Student: The target is a DHHA1 domain-containing protein from Mesangiospermae: MQKAVKVATEMADTAIADGKAFCISPIDVGLDPAAAREAVVKVMEKKGLPIMVFSKDAVTNKAVVYAGVPVNGDTSKGLEVSEWLTAALGPIKGRCGKGKGGLAQGQGTHATHMKEAMDIATEFASMKLR

The starting minibinder is: QNYSNLSEEEALDYVTEGFDLIFEEIDKSGKKISSKKEIGKLIKRRFKKSKDLEDRRRYALAALFELGPYLPFMNEEDEELKEFLEELQ

Folding the sequences together gives this model.
């Protein structure tokens, strides 16, 4: 769990240094939804930027995805967490939960397409945050 | 009703809804759940206590997603969950 938070924090710092307003981070926690959530929550608390984390289990070809968009701001930023996650889940044939408080989670069954999912997450957030 | 023959998409909807319920419960309780083991225990407890068929499906399929092929090797306390999952598939 702390390893996942550390990795996601480092990825967020890199994104900020690169001038990005959001972070996409793979993490290595298998299908652990608690670790994925903690990584998202801690990065938002510490860095205040939107983040989506992906973790997969190659043996079962399953993935978990957790996303957060800080609610401390107005909707003029244009990035809504459920829309963001739904777009990213497409390549892994995933389903997005209802979302609440700027947090949403989902699961997918085609984890071999996780890189494409992360690319779509990047494209979506880049478009919405322009 | 076609409750015994769920499509992959329908089953994944139940999984996702199940995890929504689990995280909502964690938020309400104020408990710090910090491990996969603790999440798994909570899912199984909620399955056993739920009387609503749709909620039982949500918890059961969330457990199957999380535990996967290791579910059949669980102890006798999980017999009801195992039997429920067999009837879904």

How does it sit?

Tutor: Every structure here, and every replacement's effect, is inferred from prediction rather than measured. The binder's first helix lies across the target's strands, with Leu12, Asp13 and Thr16 against target Arg95. Further along, binder Asp20 hydrogen-bonds to target Lys98 and Gln105, while binder Phe23 and Asp27 reach a target helix at Arg37. The second and third binder helices meet the target around Pro33.

Student: What happens with K36R and I39L?

Tutor: Predicted binding is stronger, and this mutant becomes the template for further replacements. In the second helix, Arg36 only grazes target Asp32, which lysine rested against, and position 39 shifts from target Ala34 to Pro33. Binder Phe23 picks up Ala34, suggesting a snugger fit, though neither replacement can be credited alone.

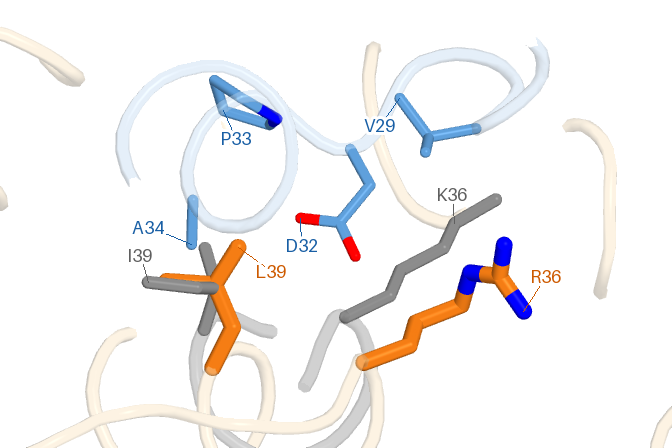
K36R and I39L near target Asp32, Pro33 and Ala34, with old side chains gray, new ones orange and target residues blue. Only one of the repeated predictions is pictured each time, with dashes for its possible hydrogen bonds; a bond that most other predictions lack is treated as absent in the text.

Student: And T16V with L71P?

Tutor: Computed binding goes down. Binder Val16 keeps its backbone hydrogen bond to target Gln105 but lacks the hydroxyl that bonded to Gln107. Binder position 71 has no lasting target contact either way, although proline could disturb the third helix.

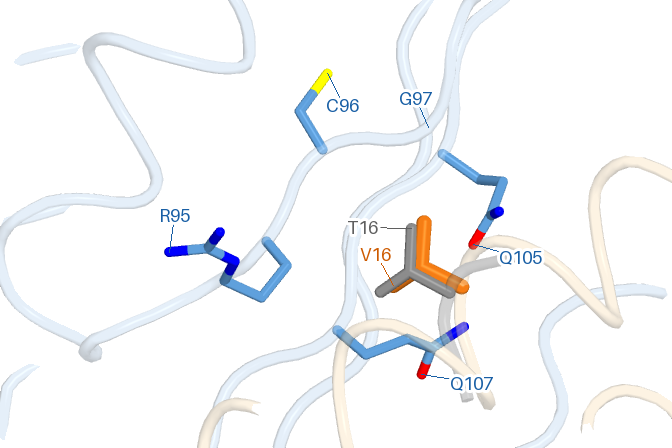
T16V beside target Arg95, Gln105 and Gln107.

Student: What about T16V with P69I?

Tutor: The calculation disfavors it. The hydrogen bond to target Gln107 again gives way to simple contact, and binder Ile69 loses proline's contact with target Thr60. Either loss could matter.

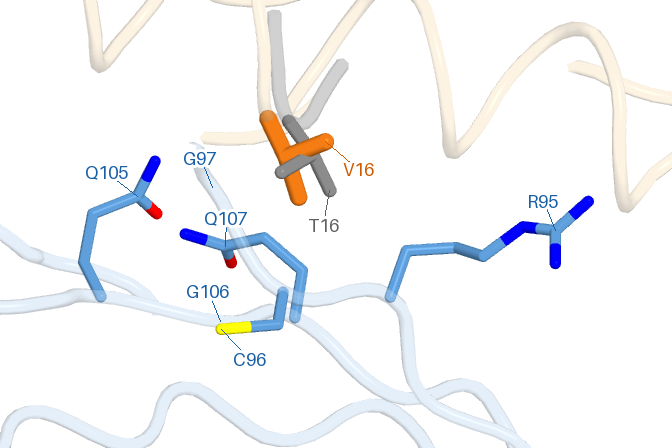
T16V among target Arg95, Gly106 and Gln107.

Student: How do D13E and T16Q fare?

Tutor: Predicted binding is much weaker. Binder Glu13 loses aspartate's salt bridge to target Arg95 despite having the same charge. Gln16 still reaches the target's strands, but binder Asp20 lets go of target Gly97 and Lys98. The longer side chains may fit poorly where helix and strands lie close.

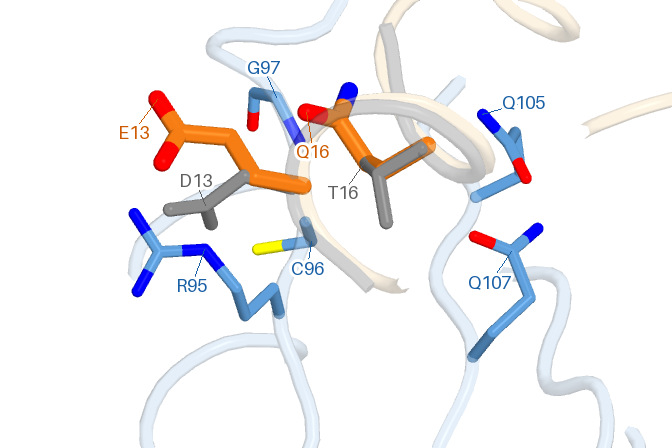
D13E and T16Q near target Arg95, Cys96 and Gln107.

Student: And D20K with D27S?

Tutor: Computed binding drops sharply. The mutant cannot be placed reliably, so its contacts are unknown. It removes the carboxylates that bonded to the target's Lys98 backbone, Gln105 and Arg37, and adding lysine to this basic neighborhood plausibly hurts too.

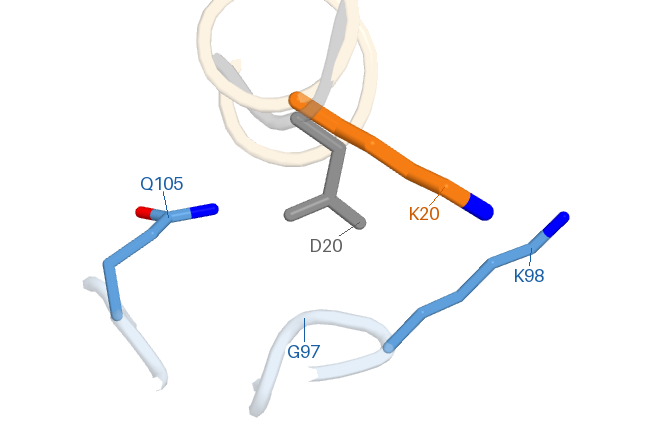
D20K laid onto the template's pose, beside target Gly97, Lys98 and Gln105.

Student: What does E66N do?

Tutor: It is predicted to be beneficial and joins the template. In the third helix, binder Glu66 sat close to target Asp32, negative against negative. Neutral asparagine stays against target Pro33 and hydrogen-bonds to Gln107 and the Leu31 backbone. Relief of repulsion, perhaps helped by those bonds, is the likely reason.

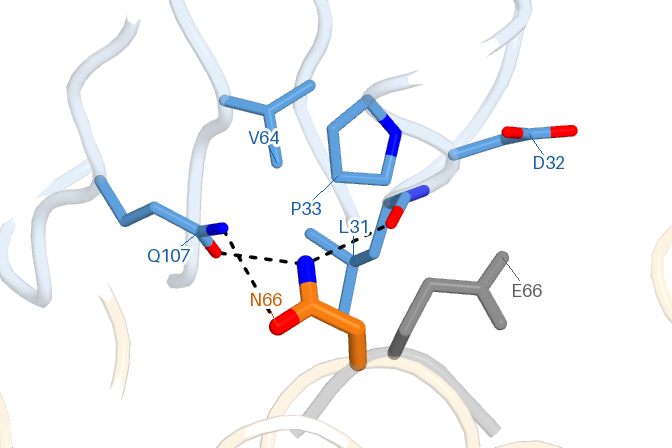
E66N among target Leu31, Asp32, Pro33 and Gln107.

Student: What about E9D with L12V?

Tutor: This mutant is predicted to bind far more weakly. Binder Asp9 keeps the salt bridge to target Arg95 but no longer lies against it. Binder Leu12 spanned target Gly94, Arg95, Gln107 and Thr109, whereas valine reaches only Arg95. Shortening both probably leaves this patch underfilled.

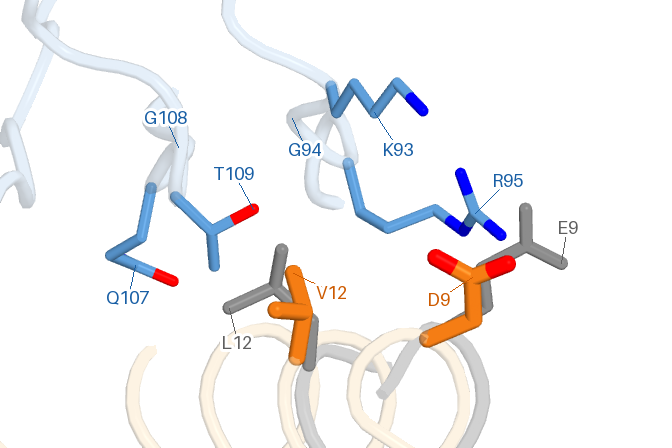
E9D and L12V near target Gly94, Arg95, Gln107 and Thr109.

Student: And E9D with F23H?

Tutor: The calculation strongly disfavors the pair. Here Asp9 retains glutamate's contacts. Binder His23 keeps target Arg37 and Tyr66 but loses Pro33, Ala34 and Gln105. That points toward the smaller, more polar ring, without isolating it.

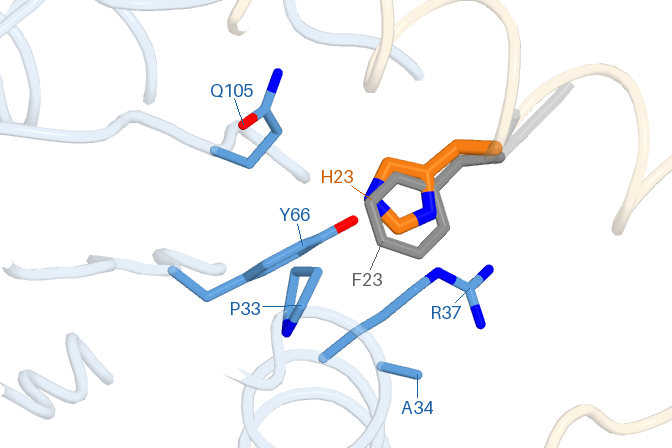
F23H beside target Pro33, Ala34, Arg37 and Tyr66.

Student: How about L12W with K32W?

Tutor: Predicted binding is far weaker. Binder Trp12 gains target Gly108 but loses Gly94 and Gln107. In a binder loop, Trp32 rests on target Glu38 and Lys42, removing a like-charge pairing with Lys42 but also a salt bridge to Glu38. Either bulky ring could be responsible.

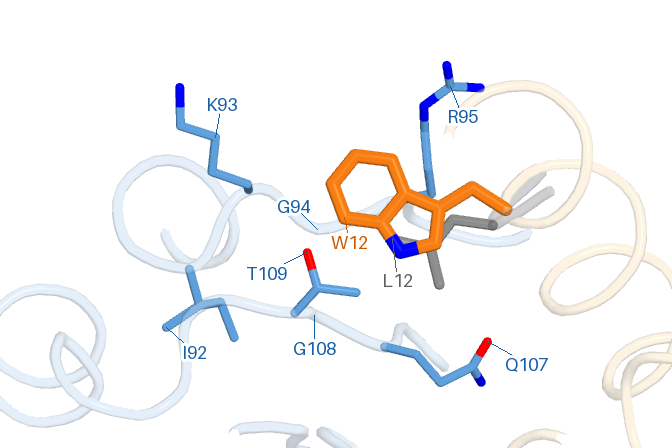
L12W near target Gly94, Arg95, Gly108 and Thr109.

Student: What comes of E9D with P69V?

Tutor: Computed binding goes down steeply. Binder Asp9 disengages from target Arg95, and Val69 loses proline's contacts with target Leu31 and Thr60. Proline's compact ring may suit that spot, but its effect is not separated from E9D.

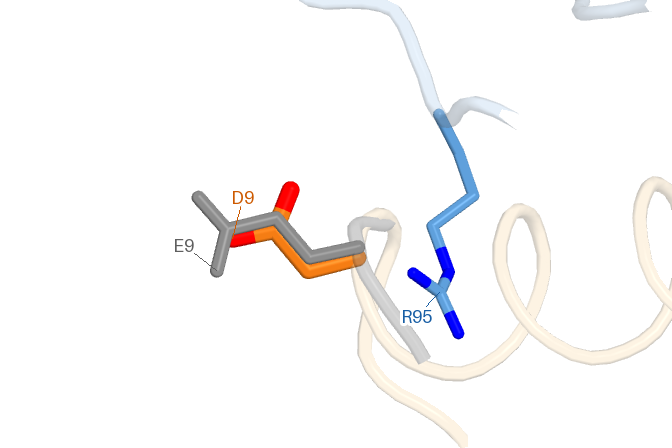
E9D beside target Arg95.

Student: And D20M with D27N?

Tutor: They are predicted to be strongly deleterious. Binder Met20 still touches target Gly97 but loses the hydrogen bonds to Lys98 and Gln105. Binder Asn27 meets target Arg37 with a hydrogen bond in place of the salt bridge. Neutral side chains seem a poor substitute for this acidic pair.

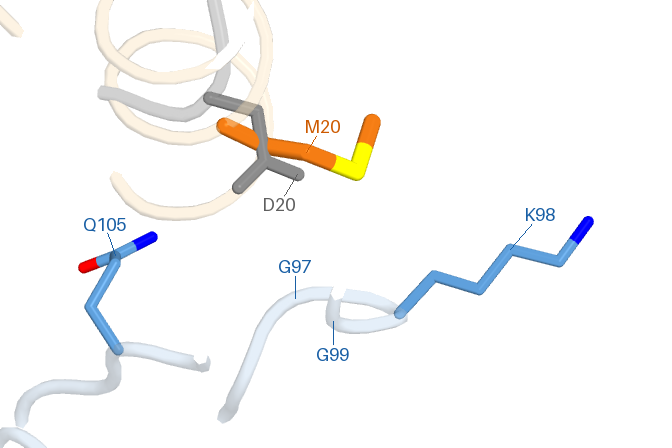
D20M near target Gly97, Lys98 and Gln105.

Student: What about L12R with F23L?

Tutor: The mutant is predicted to bind much more weakly, with no dependable placement to examine. It puts a charge where leucine covered the target's strands and removes the ring lying against the target's helix, so both patches may suffer.

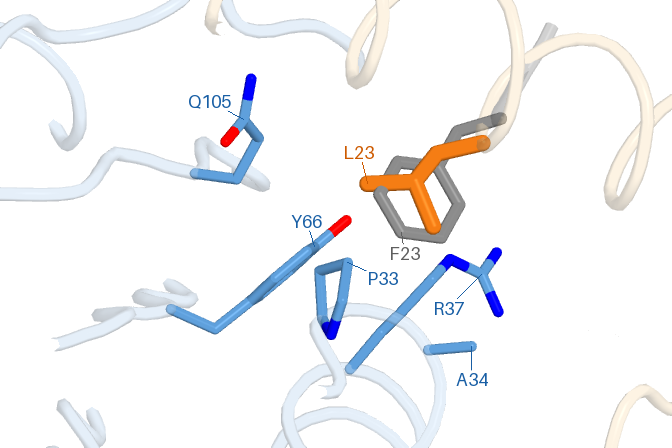
F23L with target Pro33, Arg37 and Tyr66.

Student: And L12W alone?

Tutor: It is heavily disfavored by the calculation. Binder Trp12 leaves target Gly94 and Arg95 for Lys62, while binder Val15 and Thr16 stop resting on target Gln107, though Thr16 gains a hydrogen bond there. This isolates position 12, where tryptophan appears too large.

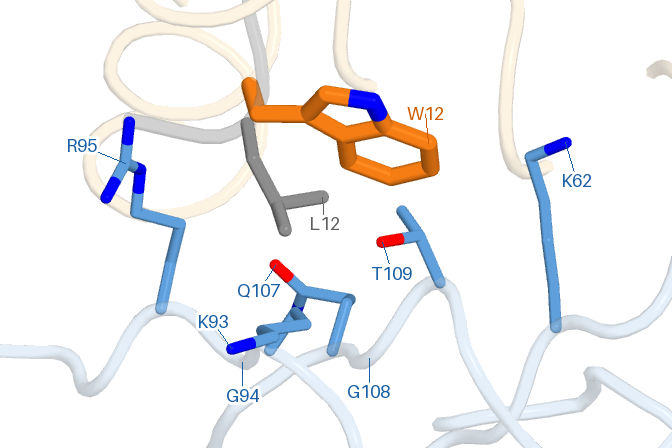
L12W among target Lys62, Arg95, Gln107 and Thr109.

Student: How do T16V and N66F fare?

Tutor: Computed binding goes up, and both enter the template. Binder Val16 preserves the contacts of Thr16, which in this background already lacked its hydrogen bond to target Gln107. That may make valine easier to accept than in the earlier mutants. Binder Phe66 trades asparagine's hydrogen bonds for contact with target Leu31 and Asp32, and binder Phe65 also reaches Leu31. Covering that nonpolar residue may supply the gain, but the replacements are not separated.

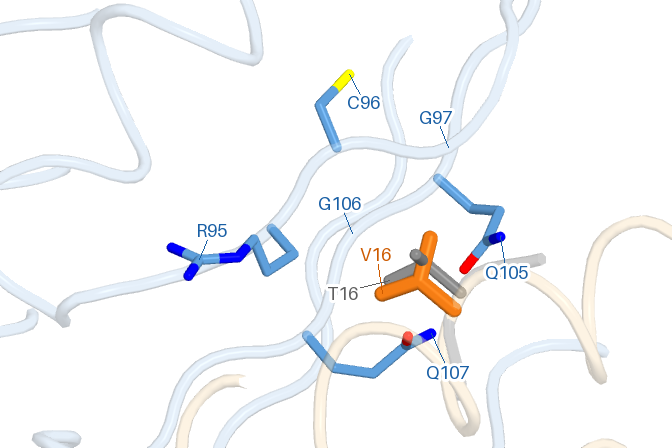
T16V near target Arg95, Gln105 and Gln107.

Student: What does I33V do?

Tutor: It is predicted to be neutral, so the template stays. This binder loop residue only brushes target Met1 and Ala34, and valine still brushes Met1, so there is probably little to lose.

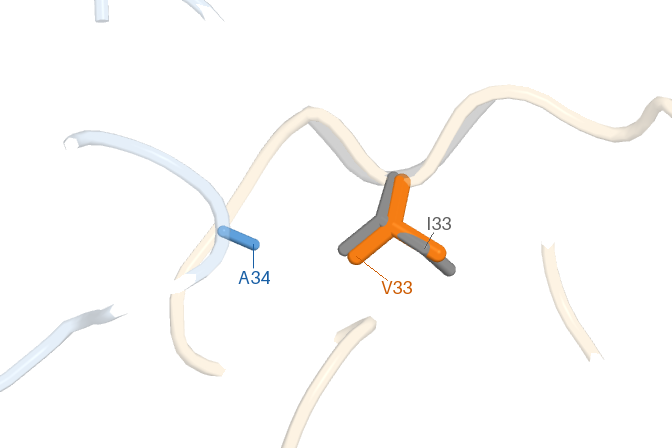
I33V near target Ala34.

Student: And I33L with L39V?

Tutor: Predicted binding is much weaker. Both binder positions only skim the target before and after, so their own contacts do not explain it. Binder Phe66 and Pro69 both lose target Leu31, which may reflect altered packing between the binder's helices.

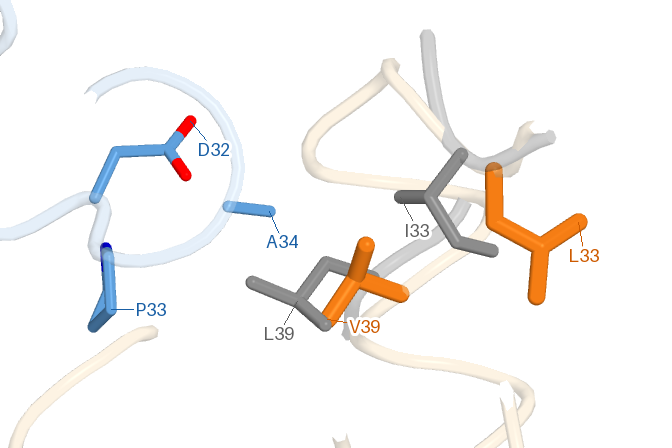
I33L and L39V near target Asp32, Pro33 and Ala34.

Student: Which design comes out best?

Tutor: The template carrying T16V, K36R, I39L and E66F, the last by way of asparagine. It is predicted to bind far more tightly than the start, with a confidently modelled interface: QNYSNLSEEEALDYVVEGFDLIFEEIDKSGKKISSRKELGKLIKRRFKKSKDLEDRRRYALAALFFLGPYLPFMNEEDEELKEFLEELQ

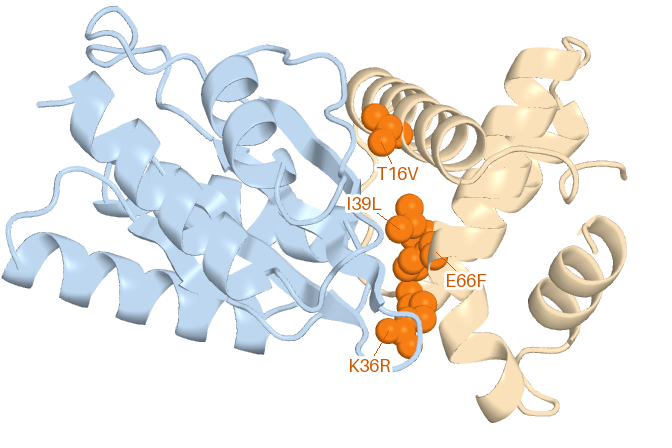
The final complex, with the target pale blue, the binder pale orange and side chains that differ from the start as orange spheres.

Student: So what does this target want from a binder?

Tutor: The predictions favor a first helix with a medium-sized nonpolar Leu12 between target Arg95 and Thr109, and an aromatic Phe23 against target Pro33, Arg37 and Tyr66. They favor acidic binder residues around these: Glu9 and Asp13 at target Arg95, Asp20 at the target's Lys98 backbone and Gln105, and Asp27 at target Arg37. Binder position 16 suits a compact threonine or, depending on its companions, valine.

On the third helix, they favor Phe65, an uncharged residue 66 and Pro69 gathered around target Leu31. They argue against tryptophan at binder position 12 and a negative charge beside target Asp32. With less certainty, because the evidence comes from paired replacements, they also discourage resizing or neutralizing those first-helix acids and shrinking binder Leu12, Phe23 or Leu39.